User: The target is tRNA(adenine(34)) deaminase from Nocardiaceae, and the binder is a 73-residue miniprotein.
Target sequence: MEPDEAVGLALSVAGEGLSAGEMPIGAVVFDDERILGRAYTQEKALGRRMVHADLLAIQQADEMLGFTHPAGTLTLAVNLEPCLMCMGAAITLGVRRVWFALPSPDDGAVALLDSWSPPQELSFFAKPDEIRGGIRSDEARAQFAVYAAGDGPPSMRAWAGDLASRADDGPPSRRPPGDA
Starting binder: MKKTLKELVEKLRKKNPKLSKKLLKDVYKIYKRVAKDLGLTPEEYYELVKSKNPKVALIFAAAFYEAGFEYED
No lab measurement stands behind what follows: the structures are modelled, and each effect is called from how the prediction model rates the interface. The starting design is the first running best. Step one combines V27E/Y45R/K55R. In the binder, Val27 on helix 2 packs against target Val146, Tyr45 on helix 3 packs on and hydrogen-bonds to target Ser19, and Lys55 on helix 4 lies against Gly150 and Asp151, with its backbone hydrogen-bonded to Asp151. What happens?

Reply: Predicted binding is much weaker, so the running best stays as it was. The model no longer places the binder with confidence, leaving no new contacts to read. V27E puts a charge where a nonpolar side chain met Val146, which may contribute, but the three substitutions can't be separated.

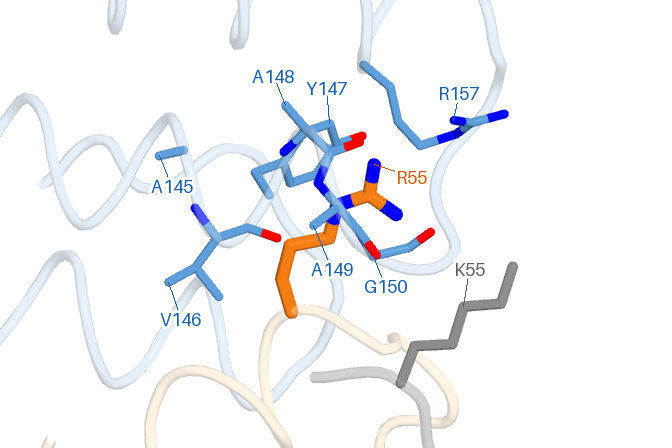
Binder K55R near target Ala149 and Gly150, with the old side chain gray, the new one orange and target residues blue; the variant is laid onto the earlier design's pose. These views use one predicted model apiece and draw its polar contacts as dashes; only those that persist from model to model count as bonds in the text.

User: Next is N53G alone. Asn53 sits in the loop before helix 4, and its side chain hydrogen-bonds to the backbone of target Ser19.

Reply: This ranks far worse and is dropped. Again the modelled complex is too uncertain to give contacts. Glycine has no side chain to make that hydrogen bond, a likely part of the reason.

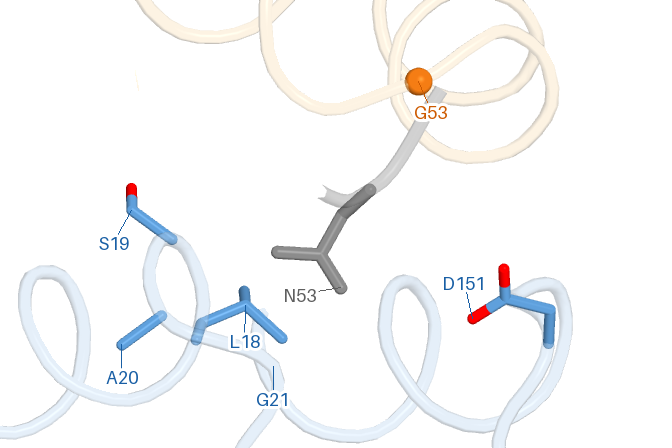
Binder N53G beside target Leu18 and Ser19.

User: Now L38A/K55Y/F60Y. Leu38, on helix 2, has no lasting contact with the target. Lys55 has the Gly150 and Asp151 contacts already described, and Phe60, on helix 4, packs on target Leu18.

Reply: The step is predicted to impair binding severely, and the running best is unchanged. No trustworthy placement emerges. K55Y removes a positive charge beside Asp151, one possible cause, though the other two substitutions could matter as much.

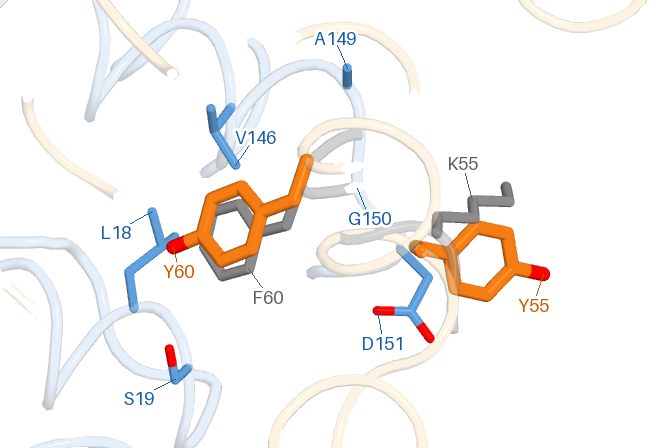
Binder K55Y and F60Y near target Leu18, Gly150 and Asp151.

User: What about N53D/G68E? Asn53 still bonds to the Ser19 backbone, while Gly68, in a loop near the end of the chain, has no steady target contact.

Reply: A large predicted loss, so neither is kept. The new side chains can't be placed reliably against the target. Aspartate is close to asparagine in size but carries a negative charge, which may be unwelcome here; G68E could also contribute.

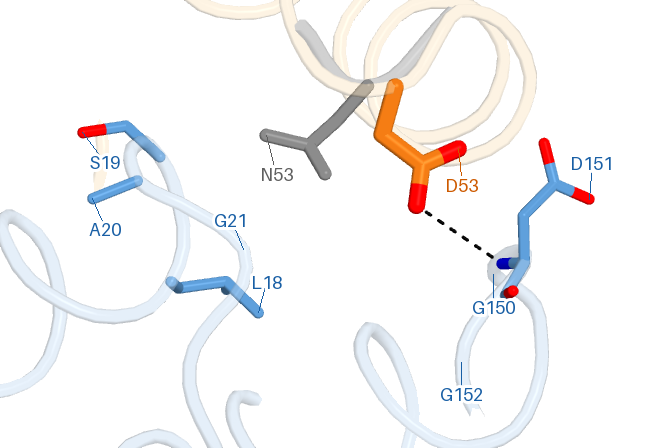
Binder N53D beside target Leu18, Ser19 and Asp151.

User: Then D26Y alone. Asp26, on helix 2, makes only slight contact with target Asp138, Glu139 and Ala142.

Reply: It is predicted to bind worse, and Asp26 stays. The pose is not confident. Removing a negative charge near two acidic residues might have been expected to help, so the bulk of tyrosine is the likelier problem.

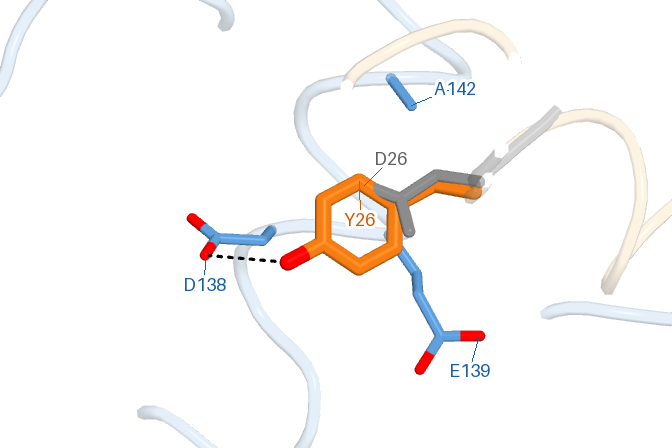
Binder D26Y near target Asp138, Glu139 and Ala142.

User: Next, V56A. Val56, on helix 4, packs on target Val146.

Reply: Predicted binding is far weaker, and valine is retained. The model does not settle on a dependable complex. Alanine is still nonpolar but smaller, so it probably offers Val146 too little surface.

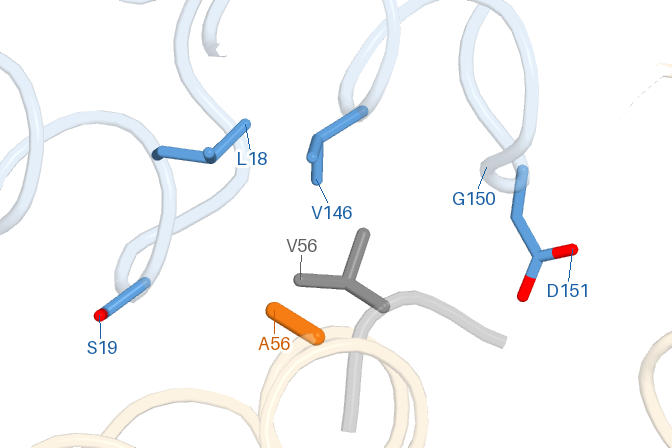
Binder V56A near target Val146.

User: How about D26R/V34H/V56E? Asp26 lightly meets Asp138, Glu139 and Ala142; Val34, on helix 2, packs on target Ser12, Gly15 and Glu16; Val56 packs on Val146.

Reply: The combination ranks far worse and is discarded, with no reliable pose to inspect. V56E would set a charge against nonpolar Val146, a plausible source of trouble, but the step doesn't show how the blame divides.

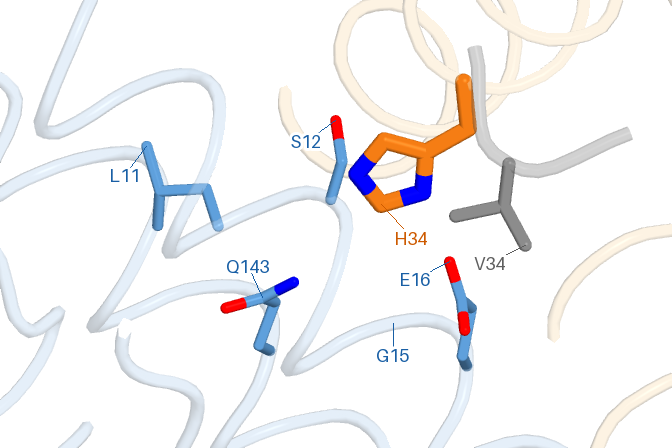
Binder V34H near target Ser12, Gly15 and Glu16.

User: V27I is a gentler change at Val27, which packs on Val146. Does it matter?

Reply: Yes: a large predicted loss from this single substitution, so Val27 remains. The interface is no longer modelled with confidence. Isoleucine is just as nonpolar, so its extra size is the likelier difficulty.

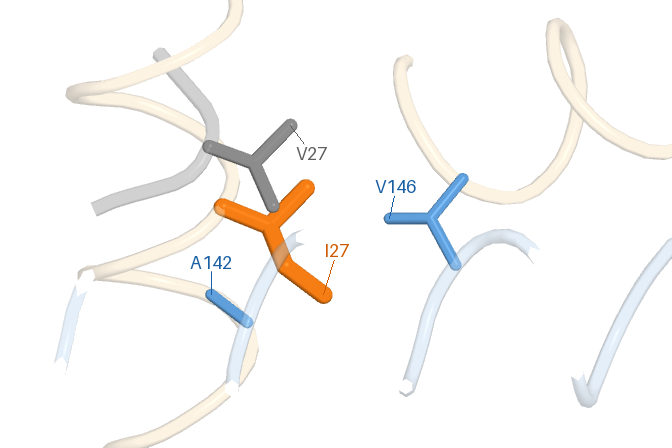
Binder V27I near target Ala142 and Val146.

User: Now Y31F/F60Y. Tyr31, on helix 2, has no steady target contact; Phe60 packs on Leu18.

Reply: This pair is predicted to improve binding, and both substitutions enter the running best. Phe31 still has no lasting contact, and Tyr60 only grazes Gly15, Leu18 and Ser19. Elsewhere, binder Leu19 and Leu23 now pack on target Ala145, and Val27 gains Ala142. Yet Asn53 loses its hydrogen bond to Ser19, and the Lys55 backbone loses its bond to Asp151. These mixed changes don't clearly explain the gain, nor which substitution brings it.

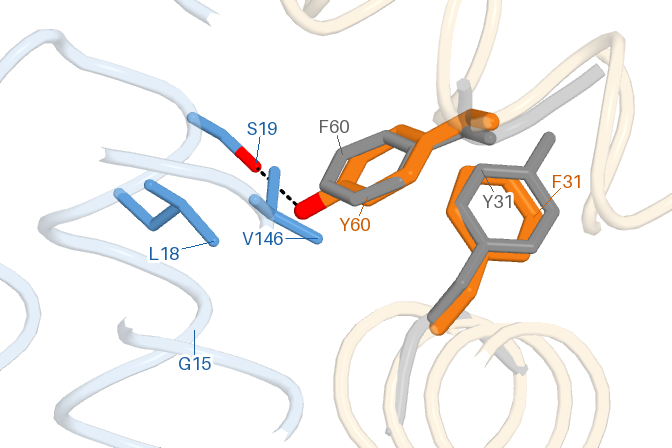
Binder Y31F and F60Y near target Gly15, Leu18 and Ser19.

User: On that new running best, try L23T. Leu23, on helix 2, packs on target Ala142 and Ala145.

Reply: It ranks better, and Thr23 is carried forward. Threonine keeps Ala142 but gives up Ala145, while binder Lys18 now packs on Gly161 and Leu19 on Val146. A smaller, more polar side chain seems to suit this spot, perhaps by letting its neighbours settle closer.

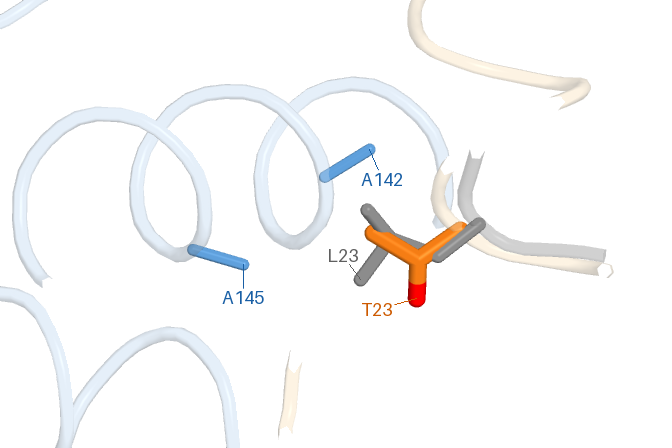
Binder L23T near target Ala142 and Ala145.

User: Next comes D26A/R33E/F69Y. Asp26 now packs on Glu139. Arg33, on helix 2, forms a salt bridge with target Glu5 but lies near the like charge of Arg136. Phe69, in the final loop, has no steady target contact.

Reply: Predicted binding is much weaker, and none of the three is kept. Ala26 just brushes Ala142, and Tyr69 remains without a target contact. Glu33 pairs with Arg136 instead, but now sits near like-charged Glu139. Asn53 also loses a hydrogen bond to the Leu18 backbone. Giving up the Glu5 salt bridge may hurt, though the step can't isolate it.

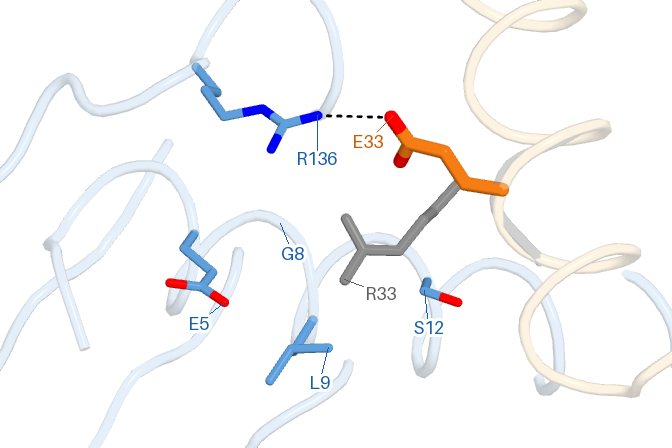
Binder R33E near target Glu5, Ser12 and Arg136.

User: Then L5K alone. Leu5 is on helix 1, with no steady contact with the target.

Reply: A large predicted loss, so Leu5 stays for now. The model gives no confident complex, and with no target contact at Leu5 to begin with, the contacts don't explain the result.

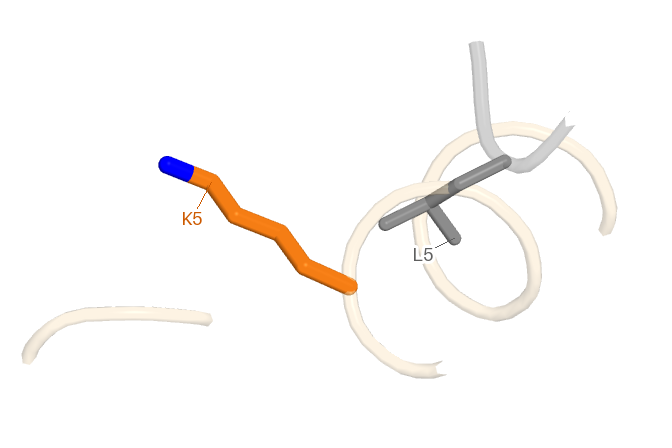
Binder L5K, laid onto the earlier design's pose, with no target residue close enough to be drawn.

User: What of V34M/L38H? Val34 packs on Ser12, Gly15 and Glu16, and Leu38 now packs on Glu16.

Reply: Predicted binding is essentially unchanged, and the pair is not adopted. Met34 keeps Ser12 and Gly15, and His38 keeps Glu16. Asn53 bonds to the Ser19 backbone rather than that of Leu18, but Tyr45 loses its hydrogen bond to Ser19, Val56 loses Val146, and Asp26 comes near like-charged Asp138. Methionine is also nonpolar, which may be why position 34 tolerates it.

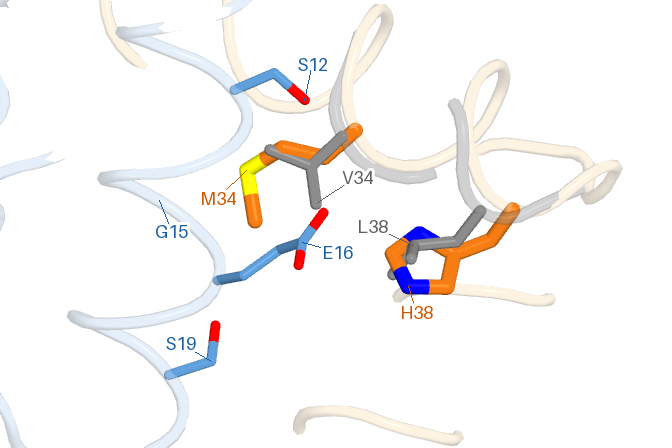
Binder V34M and L38H near target Ser12, Gly15 and Glu16.

User: L5K returns, now in L5K/V27T/F69Y. Leu5 and Phe69 lack steady target contacts; Val27 packs on Ala142 and Val146.

Reply: The trio is predicted to bind better and becomes the running best. Lys5 and Tyr69 still have no lasting target contact. Thr27 keeps Val146 but drops Ala142, and binder Lys22 now packs on Asp138. Threonine is close to valine in size, which may explain why it fits. Since L5K alone ranked far worse on the same background, its effect evidently depends on its companions.

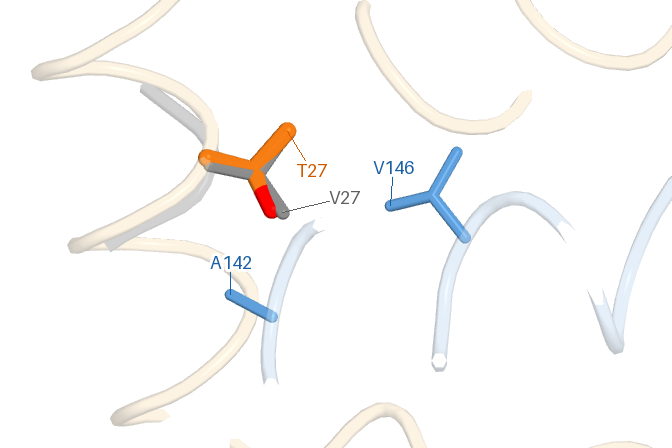
Binder V27T near target Ala142 and Val146.

User: With those three in place, try V34A. Val34 still packs on Ser12, Gly15 and Glu16.

Reply: It ranks worse, so valine stays. Ala34 has only a faint contact with Ser12; the smaller side chain probably leaves too little to pack there.

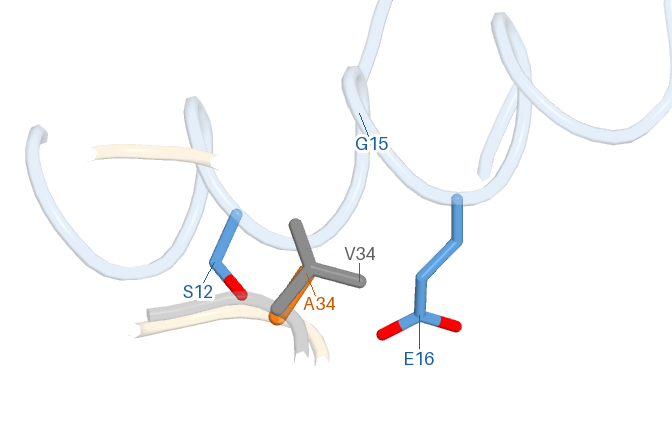
Binder V34A near target Ser12, Gly15 and Glu16.

User: Now D26A/R33E, without F69Y as a new change. Asp26 packs on Glu139; Arg33 bridges to Glu5 and lies near Arg136.

Reply: A predicted loss, and both original residues stay. Ala26 still packs on Glu139. Glu33 trades its partner for Arg136 and again sits near like-charged Glu139, which may offset the new salt bridge.

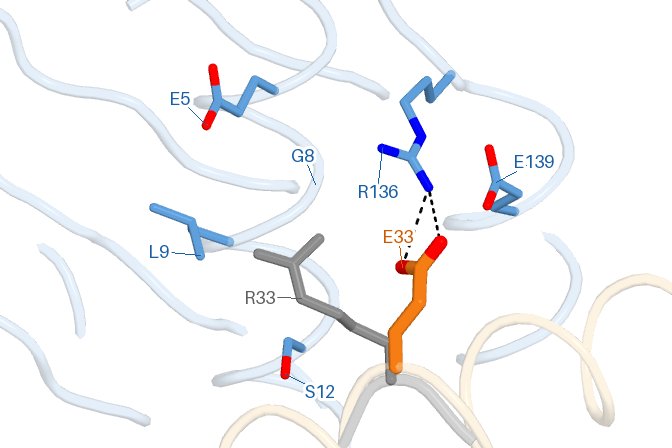
Binder R33E near target Glu5, Arg136 and Glu139.

User: How does N16Y/K18Q fare? Both residues are in the loop before helix 2: Asn16 packs on target Ala149, and Lys18 on Gly161.

Reply: It comes out about level, so the running best is left alone. Tyr16 still packs on Ala149. Gln18 still packs on Gly161 and adds a hydrogen bond to its backbone. The old contacts survive, which fits the lack of change.

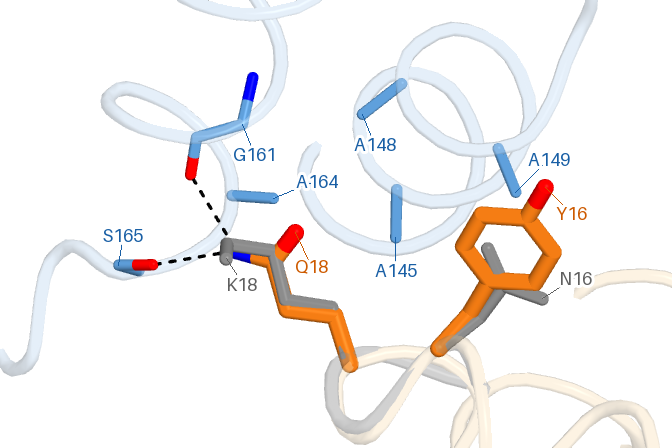
Binder N16Y and K18Q near target Ala149 and Gly161.

User: Finally, R33E by itself, with Arg33 still bridging to Glu5 near Arg136.

Reply: Predicted binding is far weaker, and Arg33 stays. Glu33 merely skims Ser12 and forms no salt bridge. Lys22 also loses its packing on Asp138, Val49 its packing on Ser19, and Asn53 its bond to Leu18. A negative charge can't pair with Glu5, the likeliest reason.

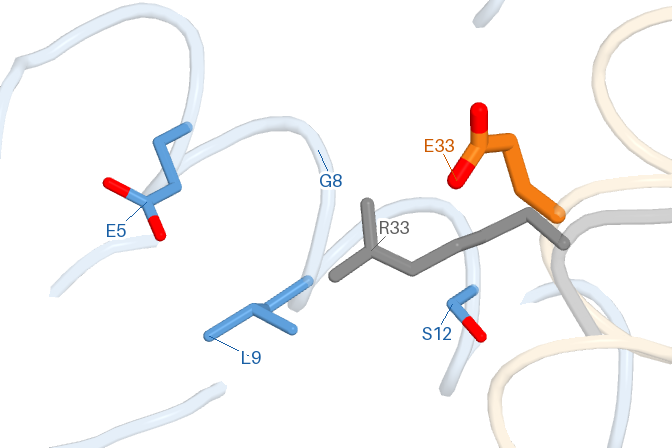
Binder R33E near target Glu5 and Ser12.

User: Which design ends up best?

Reply: The one carrying L5K/L23T/V27T/Y31F/F60Y/F69Y, which is predicted to bind far better than the starting design.
Final binder: MKKTKKELVEKLRKKNPKLSKKTLKDTYKIFKRVAKDLGLTPEEYYELVKSKNPKVALIYAAAFYEAGYEYED

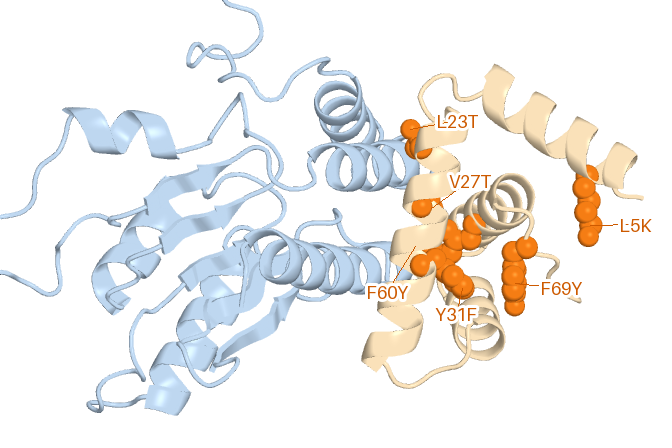
The whole final complex, with the target pale blue, the binder pale orange and the side chains that differ from the start shown as orange spheres.

User: So what does this target want from a binder?

Reply: The predictions favor a helix 2 that matches charge at its edges and stays compact in the middle. Arg33 should remain positive to pair with target Glu5: R33E ranks worse in every step that includes it, including alone. Lys22 and Lys29 similarly face Asp138 and Glu139, though neither was varied.

Near Ala142 and Val146, modest side chains do best. Threonine is favored at 23. At 27, isoleucine alone ranks far worse, while threonine appears in a winning trio, so its own share is unknown. Position 34 wants a nonpolar side chain larger than alanine; methionine looks tolerable, though it was tested with L38H.

On helix 4, Val56 is best kept: alanine is predicted to impair binding severely, and glutamate fails in company. Keep Asn53 as well, since glycine ranks far worse alone and aspartate does so alongside G68E. Its hydrogen bond shifts between Ser19 and Leu18, so that bond may not be the whole story. Tyr60, which hydrogen-bonds to Ser19 in the final model, is supported only as part of a pair.

Avoid tyrosine at 26, and be wary of changing Lys55, whose two replacements were tested only in losing combinations. Positions 16 and 18 look more forgiving. Residues away from the interface still deserve care: L5K ranks far worse alone, yet belongs to a trio that ranks better.